User: How does a binder grip a site made of exposed strand backbone, a proline-rich loop and scattered nonpolar side chains? Prolines have no backbone NH to donate, so these surfaces offer quite different chemistry. The target is acylphosphatase from Polaromonas naphthalenivorans, and the binder is a nanobody.

Target: MQSDKDKTFDSWLVKAIGRVQGVGYRDACIRYARAQDITGWVRNRVDGSVELMLQGSKEQLADMCRWLRDGIPAAHVEKLEVSKVPPPSPRLNRFDRLPNL

Starting nanobody: QVQLVESGGGMVQPGGSLRLSCAASGFTVSESWMSWVRRAPGKGPEWVSTILPDGSYISYADSVKGRFTISRDNAKNTLYLQMNSLKPEDTALYYCARYTPGTGGEGTQHWGQGTQVTVSS

A model of the two together, with the target as the first chain:
Amino acid sequence: MQSDKDKTFDSWLVKAIGRVQGVGYRDACIRYARAQDITGWVRNRVDGSVELMLQGSKEQLADMCRWLRDGIPAAHVEKLEVSKVPPPSPRLNRFDRLPNL
Amino acid sequence: QVQLVESGGGMVQPGGSLRLSCAASGFTVSESWMSWVRRAPGKGPEWVSTILPDGSYISYADSVKGRFTISRDNAKNTLYLQMNSLKPEDTALYYCARYTPGTGGEGTQHWGQGTQVTVSS
Repeated sequence: MQSDKDKTFDSWLVKAIGRVQGVGYRDACIRYARAQDITGWVRNRVDGSVELMLQGSKEQLADMCRWLRDGIPAAHVEKLEVSKVPPPSPRLNRFDRLPNL
Repeated sequence: QVQLVESGGGMVQPGGSLRLSCAASGFTVSESWMSWVRRAPGKGPEWVSTILPDGSYISYADSVKGRFTISRDNAKNTLYLQMNSLKPEDTALYYCARYTPGTGGEGTQHWGQGTQVTVSS
């Protein structure tokens, strides 16, 4: 349960680059995000990257990004590009897998 | 340089329809995160709808869901918002916005000048 005293709600667009496709990365992202009450989505990109939208508190999203780098044993993340989405941003209620692009 | 030109606004009665257009130049709409945002009198900006690159994901604010439809025409590099069943509370200046990811910081948004929608008896 998130505290009423959180002052910010952030939306971050994240691109994971490296050996991140075909290794169960998206399924791991979905399970972890849902367990942490992070909303958003995840998908594969044609360029070999995994792209995520993450919504939650700054603390939740920072933790998620640390986990995205180091928390999935079958993956080798070379770079994690994080871009904050300025408000107003979409409000998402779930964490979903999107079709690959 | 990036330009967004909104059009199609006007005055309508409650229950009416309008279609807004956003002509884009300096970038490709189908490769961009595009949104409609509105600003009602005396209020801050309110997100309305978003379409991700290639149209793979579309979302709407609860207040417009079922009444508004975002779309685009890639050949014309143009974003649209079809607005049906308009209500007085939809009165606002409507902006087309493009989000560009940053590197390690905030992304940037570009906004058009807006097109006015007025819904009144």

Model: It has to reconcile the geometry of hydrogen bonds with close packing. All the structures and binding outcomes here are computed, and none is measured. Numbering is sequential along each chain, with no antibody scheme. Each mutant is made from and compared with the reference, the best design so far.

User: Are W33S and Y99W together likely to make the binder stickier?

Model: No, it is predicted to be less sticky, so the start remains the reference. There, Trp33 in CDR1 lies against target Leu13, Met53, Val85 and Pro90, while Tyr99 in CDR3 hydrogen-bonds to target Ser83 and Lys84. The mutant cannot be placed reliably. Serine may leave a hollow, but this pair cannot separate the two effects.

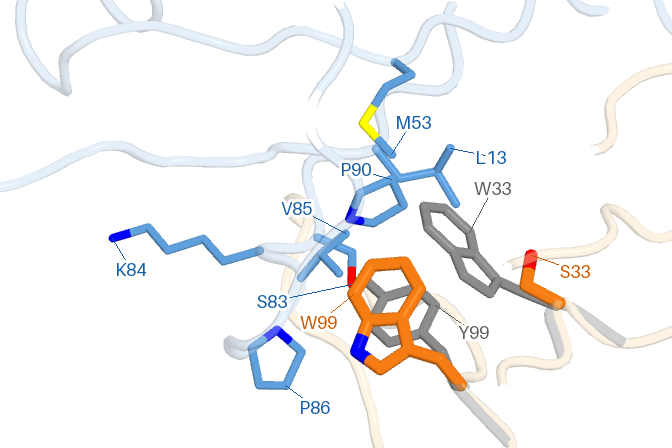
W33S and Y99W laid onto the earlier pose near target Leu13, Met53, Val85 and Pro90, with old side chains gray, new ones orange and target residues blue. These views use one predicted model apiece and draw its polar contacts as dashes; the text goes by what most predictions agree on, which may be fewer bonds.

User: What is the expected effect of Y99W alone?

Model: It is expected to enhance binding, and becomes the reference. Trp99 gives up tyrosine's hydrogen bonds but reaches target Leu13 and Ser83 while staying against Val85 and Pro86. The broader ring may compensate through packing, even though binder Gly107 loses its backbone bond to target Lys84. This points to W33S as the previous mutant's liability.

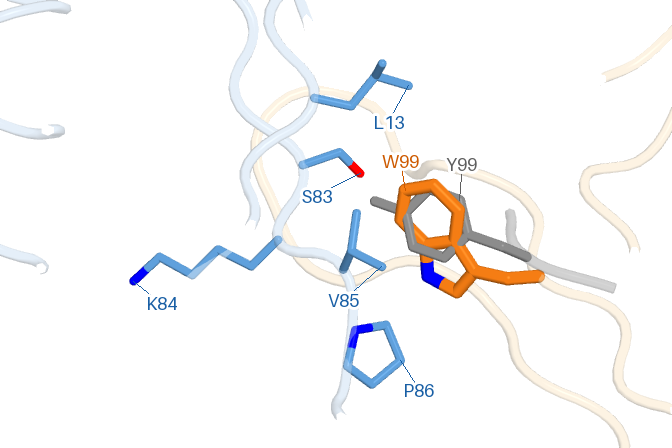
Y99W beside target Leu13 and Ser83 through Pro86.

User: Is W99F a stronger or weaker binder than the reference?

Model: Neither, it is predicted to be about on par, so Trp99 stays. The smaller ring leaves target Leu13 and Ser83 and rests on Lys84, Val85 and Pro86. Binder Gly107 regains its backbone bond and framework Trp111 meets target Pro88, which may offset the loss.

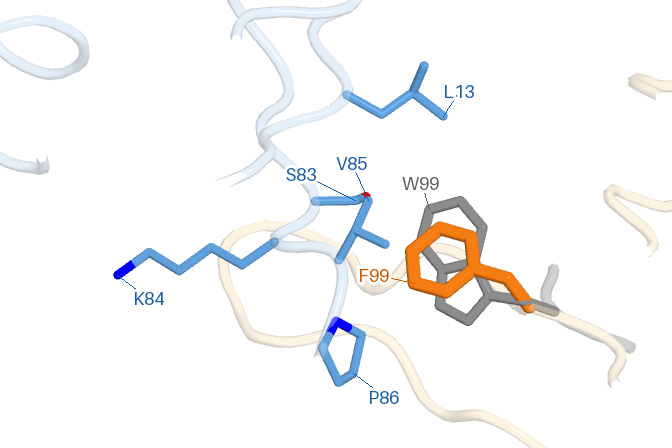
W99F beside target Leu13 and Ser83 through Pro86.

User: Would W99F with Q109Y be a stronger or weaker candidate?

Model: Stronger, the prediction suggests, and both changes carry forward. In CDR3, Gln109 simply rests against target Pro86. Tyr109 keeps that contact and hydrogen-bonds to the backbone of target Pro86 and Pro88, while binder Phe99 covers target Val85 and Pro86. Since W99F alone is neutral, tyrosine probably supplies the gain, offering a ring for proline to lie against and a donor for backbone carbonyls.

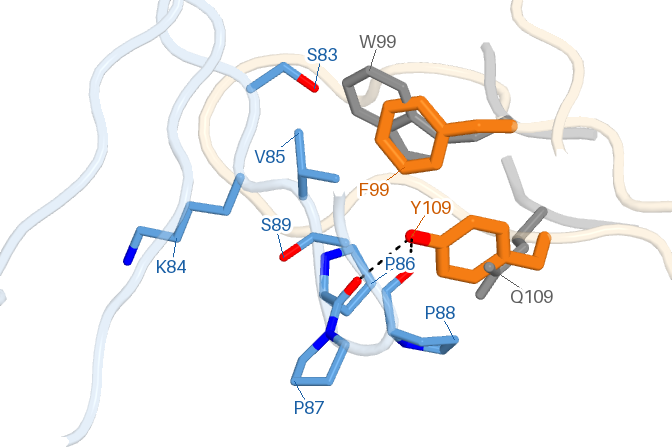
W99F and Q109Y along target Ser83 through Ser89.

User: Is G107E likely to make the binder stickier?

Model: No, it is predicted to be far less sticky, and Gly107 stays. This CDR3 glycine pairs backbone to backbone with target Lys84, whereas the mutant has no dependable docking arrangement. Glutamate might seem suited to a nearby lysine, but so close an approach may leave little room for a side chain.

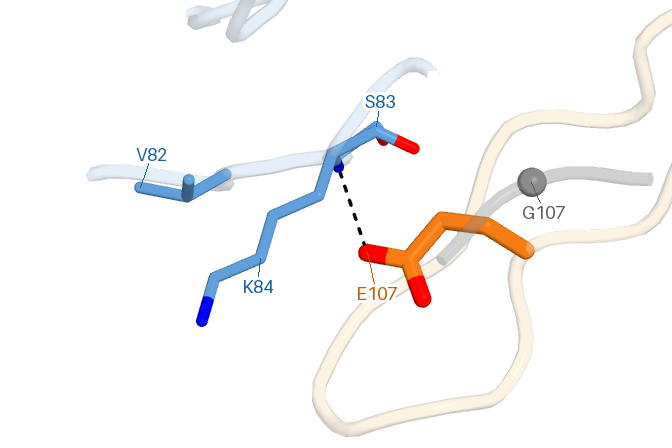
G107E near target Val82, Ser83 and Lys84.

User: What should Y109K do to binding?

Model: It is expected to diminish binding greatly, and is dropped. Binder Tyr109 both touches and hydrogen-bonds to the target's proline loop; with lysine, the modelled complex is too uncertain to assign contacts. Lysine can donate hydrogen bonds, but its flexible, charged chain is presumably a poor substitute for a ring.

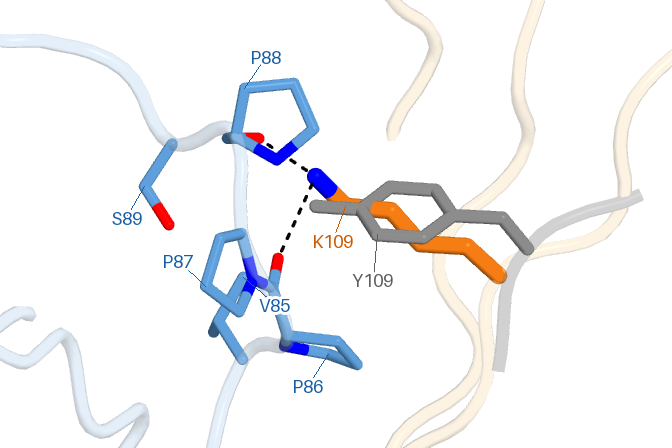
Y109K alongside target Val85 through Ser89.

User: Is G102S stronger or weaker than the reference?

Model: Stronger, by prediction, and it is adopted. CDR3 Ser102 keeps glycine's backbone hydrogen bond to target Ser83. The new contacts come from its neighbor Thr103, which meets target Glu81 and forms its own backbone bond to Ser83. Serine may favor a loop shape that fits the strand.

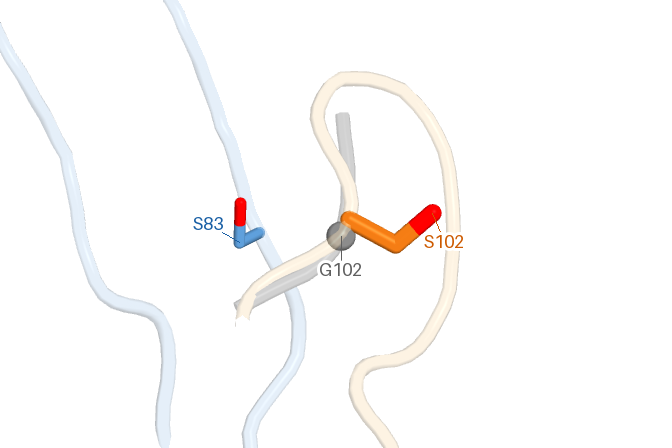
G102S next to target Ser83.

User: Would L52F with D54M make a stronger or weaker candidate?

Model: Stronger, as modelled, so both CDR2 changes join the reference. Leu52 touches target Trp41, whereas Phe52 spans Trp41 and Pro90. Met54 sits against target Leu101 as aspartate does, but without placing a charge beside a nonpolar group. Binder Tyr109 also gains contact with target Pro88. Better nonpolar matching is plausible, though neither change can be credited alone.

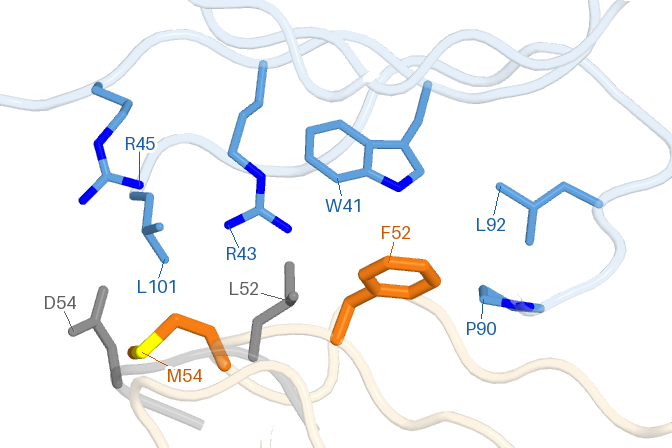
L52F and D54M among target Trp41, Arg43, Pro90 and Leu101.

User: Are F52L and E106G together likely to increase stickiness?

Model: No, predicted stickiness falls sharply, and neither is kept. The changes remove the binder ring spanning target Trp41 and Pro90, along with a CDR3 glutamate that only grazes target Lys84 and Pro86. No trustworthy placement emerges, so contacts cannot apportion the damage.

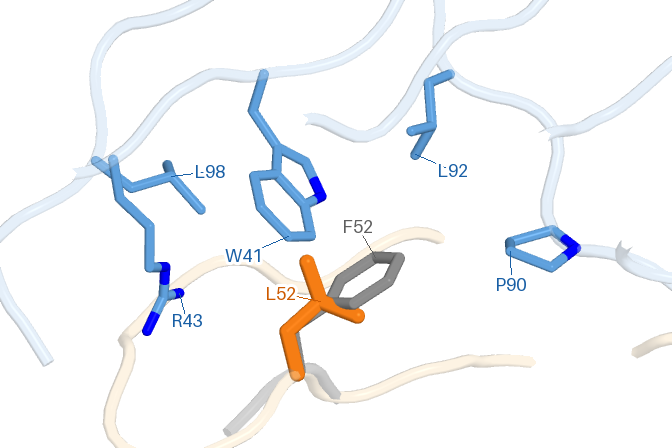
F52L laid onto the earlier pose near target Trp41, Arg43 and Pro90.

User: What is the expected effect of E106G by itself?

Model: It is expected to diminish binding, so Glu106 stays. Glycine is also a marginal contact, brushing target Ser83 and Lys84, and binder Thr103 loses its bond to Ser83. Direct contacts explain little; another glycine may make this loop too floppy. The steeper fall of the double mutant suggests that F52L also hurts there.

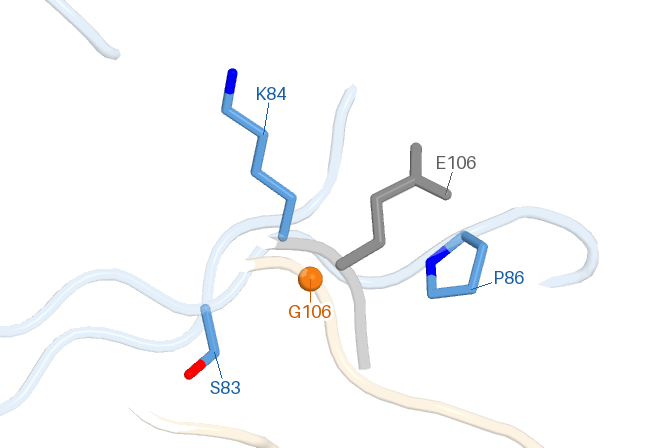
E106G near target Ser83, Lys84 and Pro86.

User: Is F52L with Y109W stronger or weaker than the reference?

Model: Weaker, by prediction, and the reference stands. Binder Leu52 keeps target Trp41 but loses Pro90. Binder Trp109 still touches and hydrogen-bonds to target Pro86, but lacks both of tyrosine's interactions with Pro88. Each change loosens coverage of the proline loop, so either could contribute.

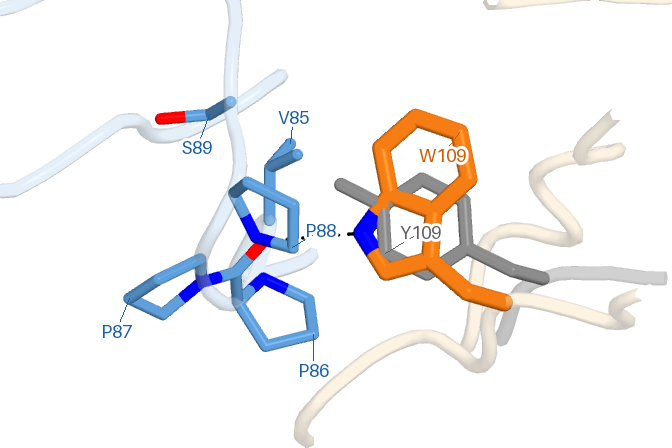
Y109W alongside target Val85 through Ser89.

User: Would S56E be a stronger or weaker candidate?

Model: Neither; it seems equivalent in the prediction, and Ser56 stays. This CDR2 serine hydrogen-bonds to target Arg43. Glutamate could in principle form a salt bridge, yet finds no lasting partner. The backbone of binder Pro53 bonds to that arginine instead, perhaps balancing the loss.

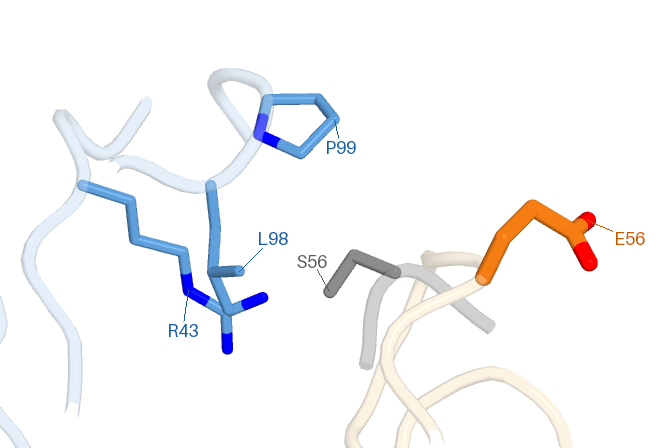
S56E near target Arg43, Leu98 and Pro99.

User: Are V29I and G104D likely to make the binder stickier?

Model: No, predicted binding is about unchanged, and neither carries forward. CDR1 position 29 makes no consistent target contact with either side chain. In CDR3, Asp104 still hydrogen-bonds to the backbone of target Val82, in place of glycine's backbone pairing. Binder Thr103 loses its bond to target Ser83, so that bond alone is probably not decisive.

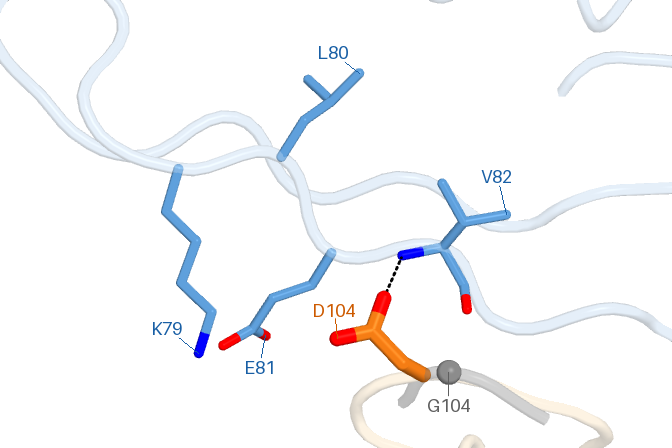
G104D along target Lys79 through Val82.

User: What effect is expected from Y109T?

Model: Binding is expected to diminish, so Tyr109 stays. Threonine only skims target Pro86, losing tyrosine's packing and hydrogen bonds at Pro86 and Pro88. It has a hydroxyl too, but apparently too short a reach to use it here.

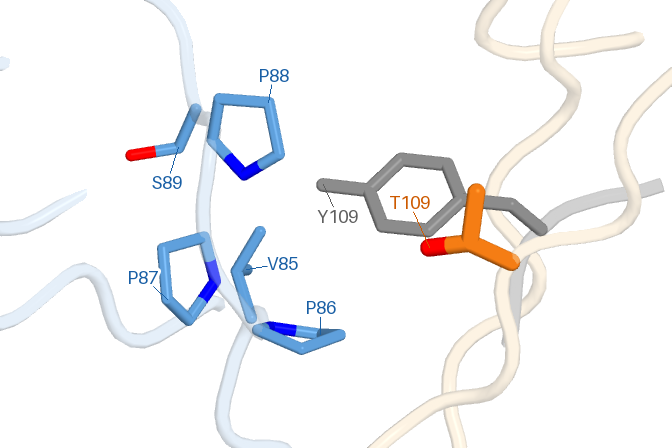
Y109T alongside target Val85 through Ser89.

User: Is W33D a stronger or weaker binder than the reference?

Model: Far weaker, as computed, and it is discarded. Binder Trp33 covers target Leu13, Met53, Val85 and Pro90, while aspartate makes only glancing contact with target Trp41 and Met53. Binder Trp111 also loses target Pro88. Together with W33S, this suggests that a small polar residue cannot fill this greasy patch.

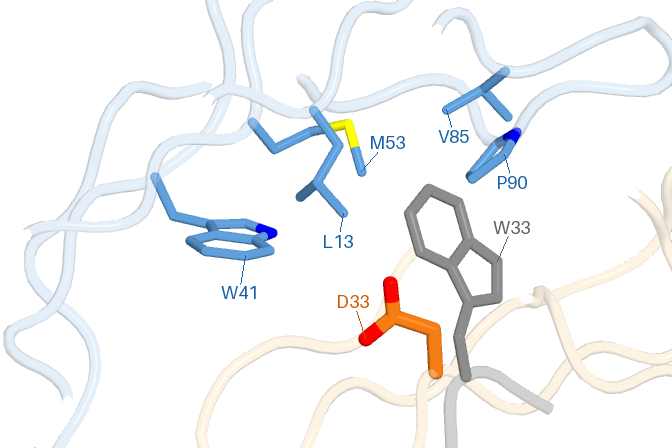
W33D among target Leu13, Trp41, Met53, Val85 and Pro90.

User: Would F99Y be a stronger or weaker candidate?

Model: Neither; the two are modelled as about equivalent, and Phe99 stays. The added hydroxyl bonds to the backbone of target Lys84, while the ring keeps Val85 but leaves Pro86. Binder Phe52 also loses target Pro90. A hydrogen bond seems to be traded for packing.

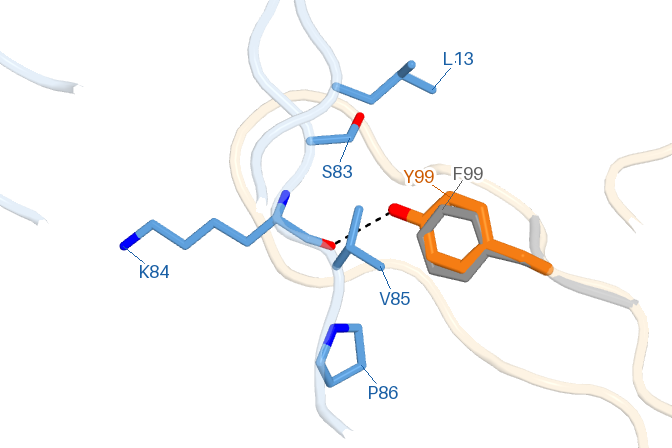
F99Y beside target Leu13 and Ser83 through Pro86.

User: Are T50A and G107L likely to make the binder stickier?

Model: No, it is predicted to be much less sticky, and both are rejected. In CDR2, Ala50 retains threonine's contact with target Pro90. Binder Leu107 presses against target Ser83 and Val85 but lacks glycine's backbone bond to Lys84. Binder Trp33, Ser102 and Thr103 lose contacts with target Leu13, Ser83 and Glu81, respectively. Crowding at position 107 would fit G107E too, although T50A may contribute.

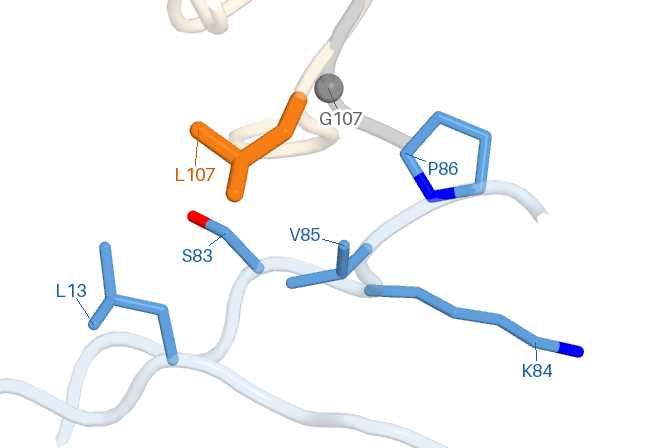
G107L beside target Leu13 and Ser83 through Pro86.

User: Which design is best overall?

Model: The one carrying L52F, D54M, Y99F, G102S and Q109Y. It is predicted to bind far better than the start, with moderate confidence in the modelled interface.

Its sequence: QVQLVESGGGMVQPGGSLRLSCAASGFTVSESWMSWVRRAPGKGPEWVSTIFPMGSYISYADSVKGRFTISRDNAKNTLYLQMNSLKPEDTALYYCARFTPSTGGEGTYHWGQGTQVTVSS

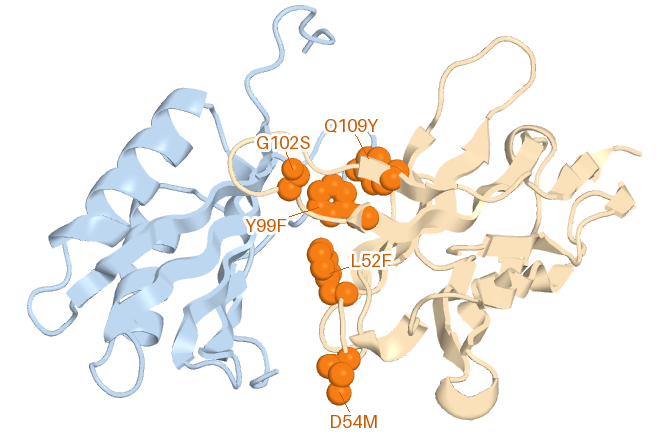
The whole final complex, with the target pale blue, the binder pale orange and side chains that differ from the start as orange spheres.

User: What does this target want from a binder?

Model: The predictions favor aromatic rings over its nonpolar patch and prolines. Binder Trp33 covers the patch around target Leu13 and Met53, and binder Tyr109 combines packing with backbone hydrogen bonds at target Pro86 and Pro88. Binder position 99 accepts several aromatics, with the preference depending on context. Phe52 and Met54 in CDR2 are favored as a pair, facing target Trp41, Pro90 and Leu101. Binder Trp47, Tyr57 and Trp111 add further packing, though no mutant tests them.

Along target Val82 through Lys84, the predictions favor a close-lying CDR3 backbone, with serine at 102, glutamate over glycine at 106, and glycine at 107. They disfavor small polar residues at binder position 33, lysine or threonine at 109, and bulky side chains at 107, and they show no reward for simply placing a glutamate near target Arg43.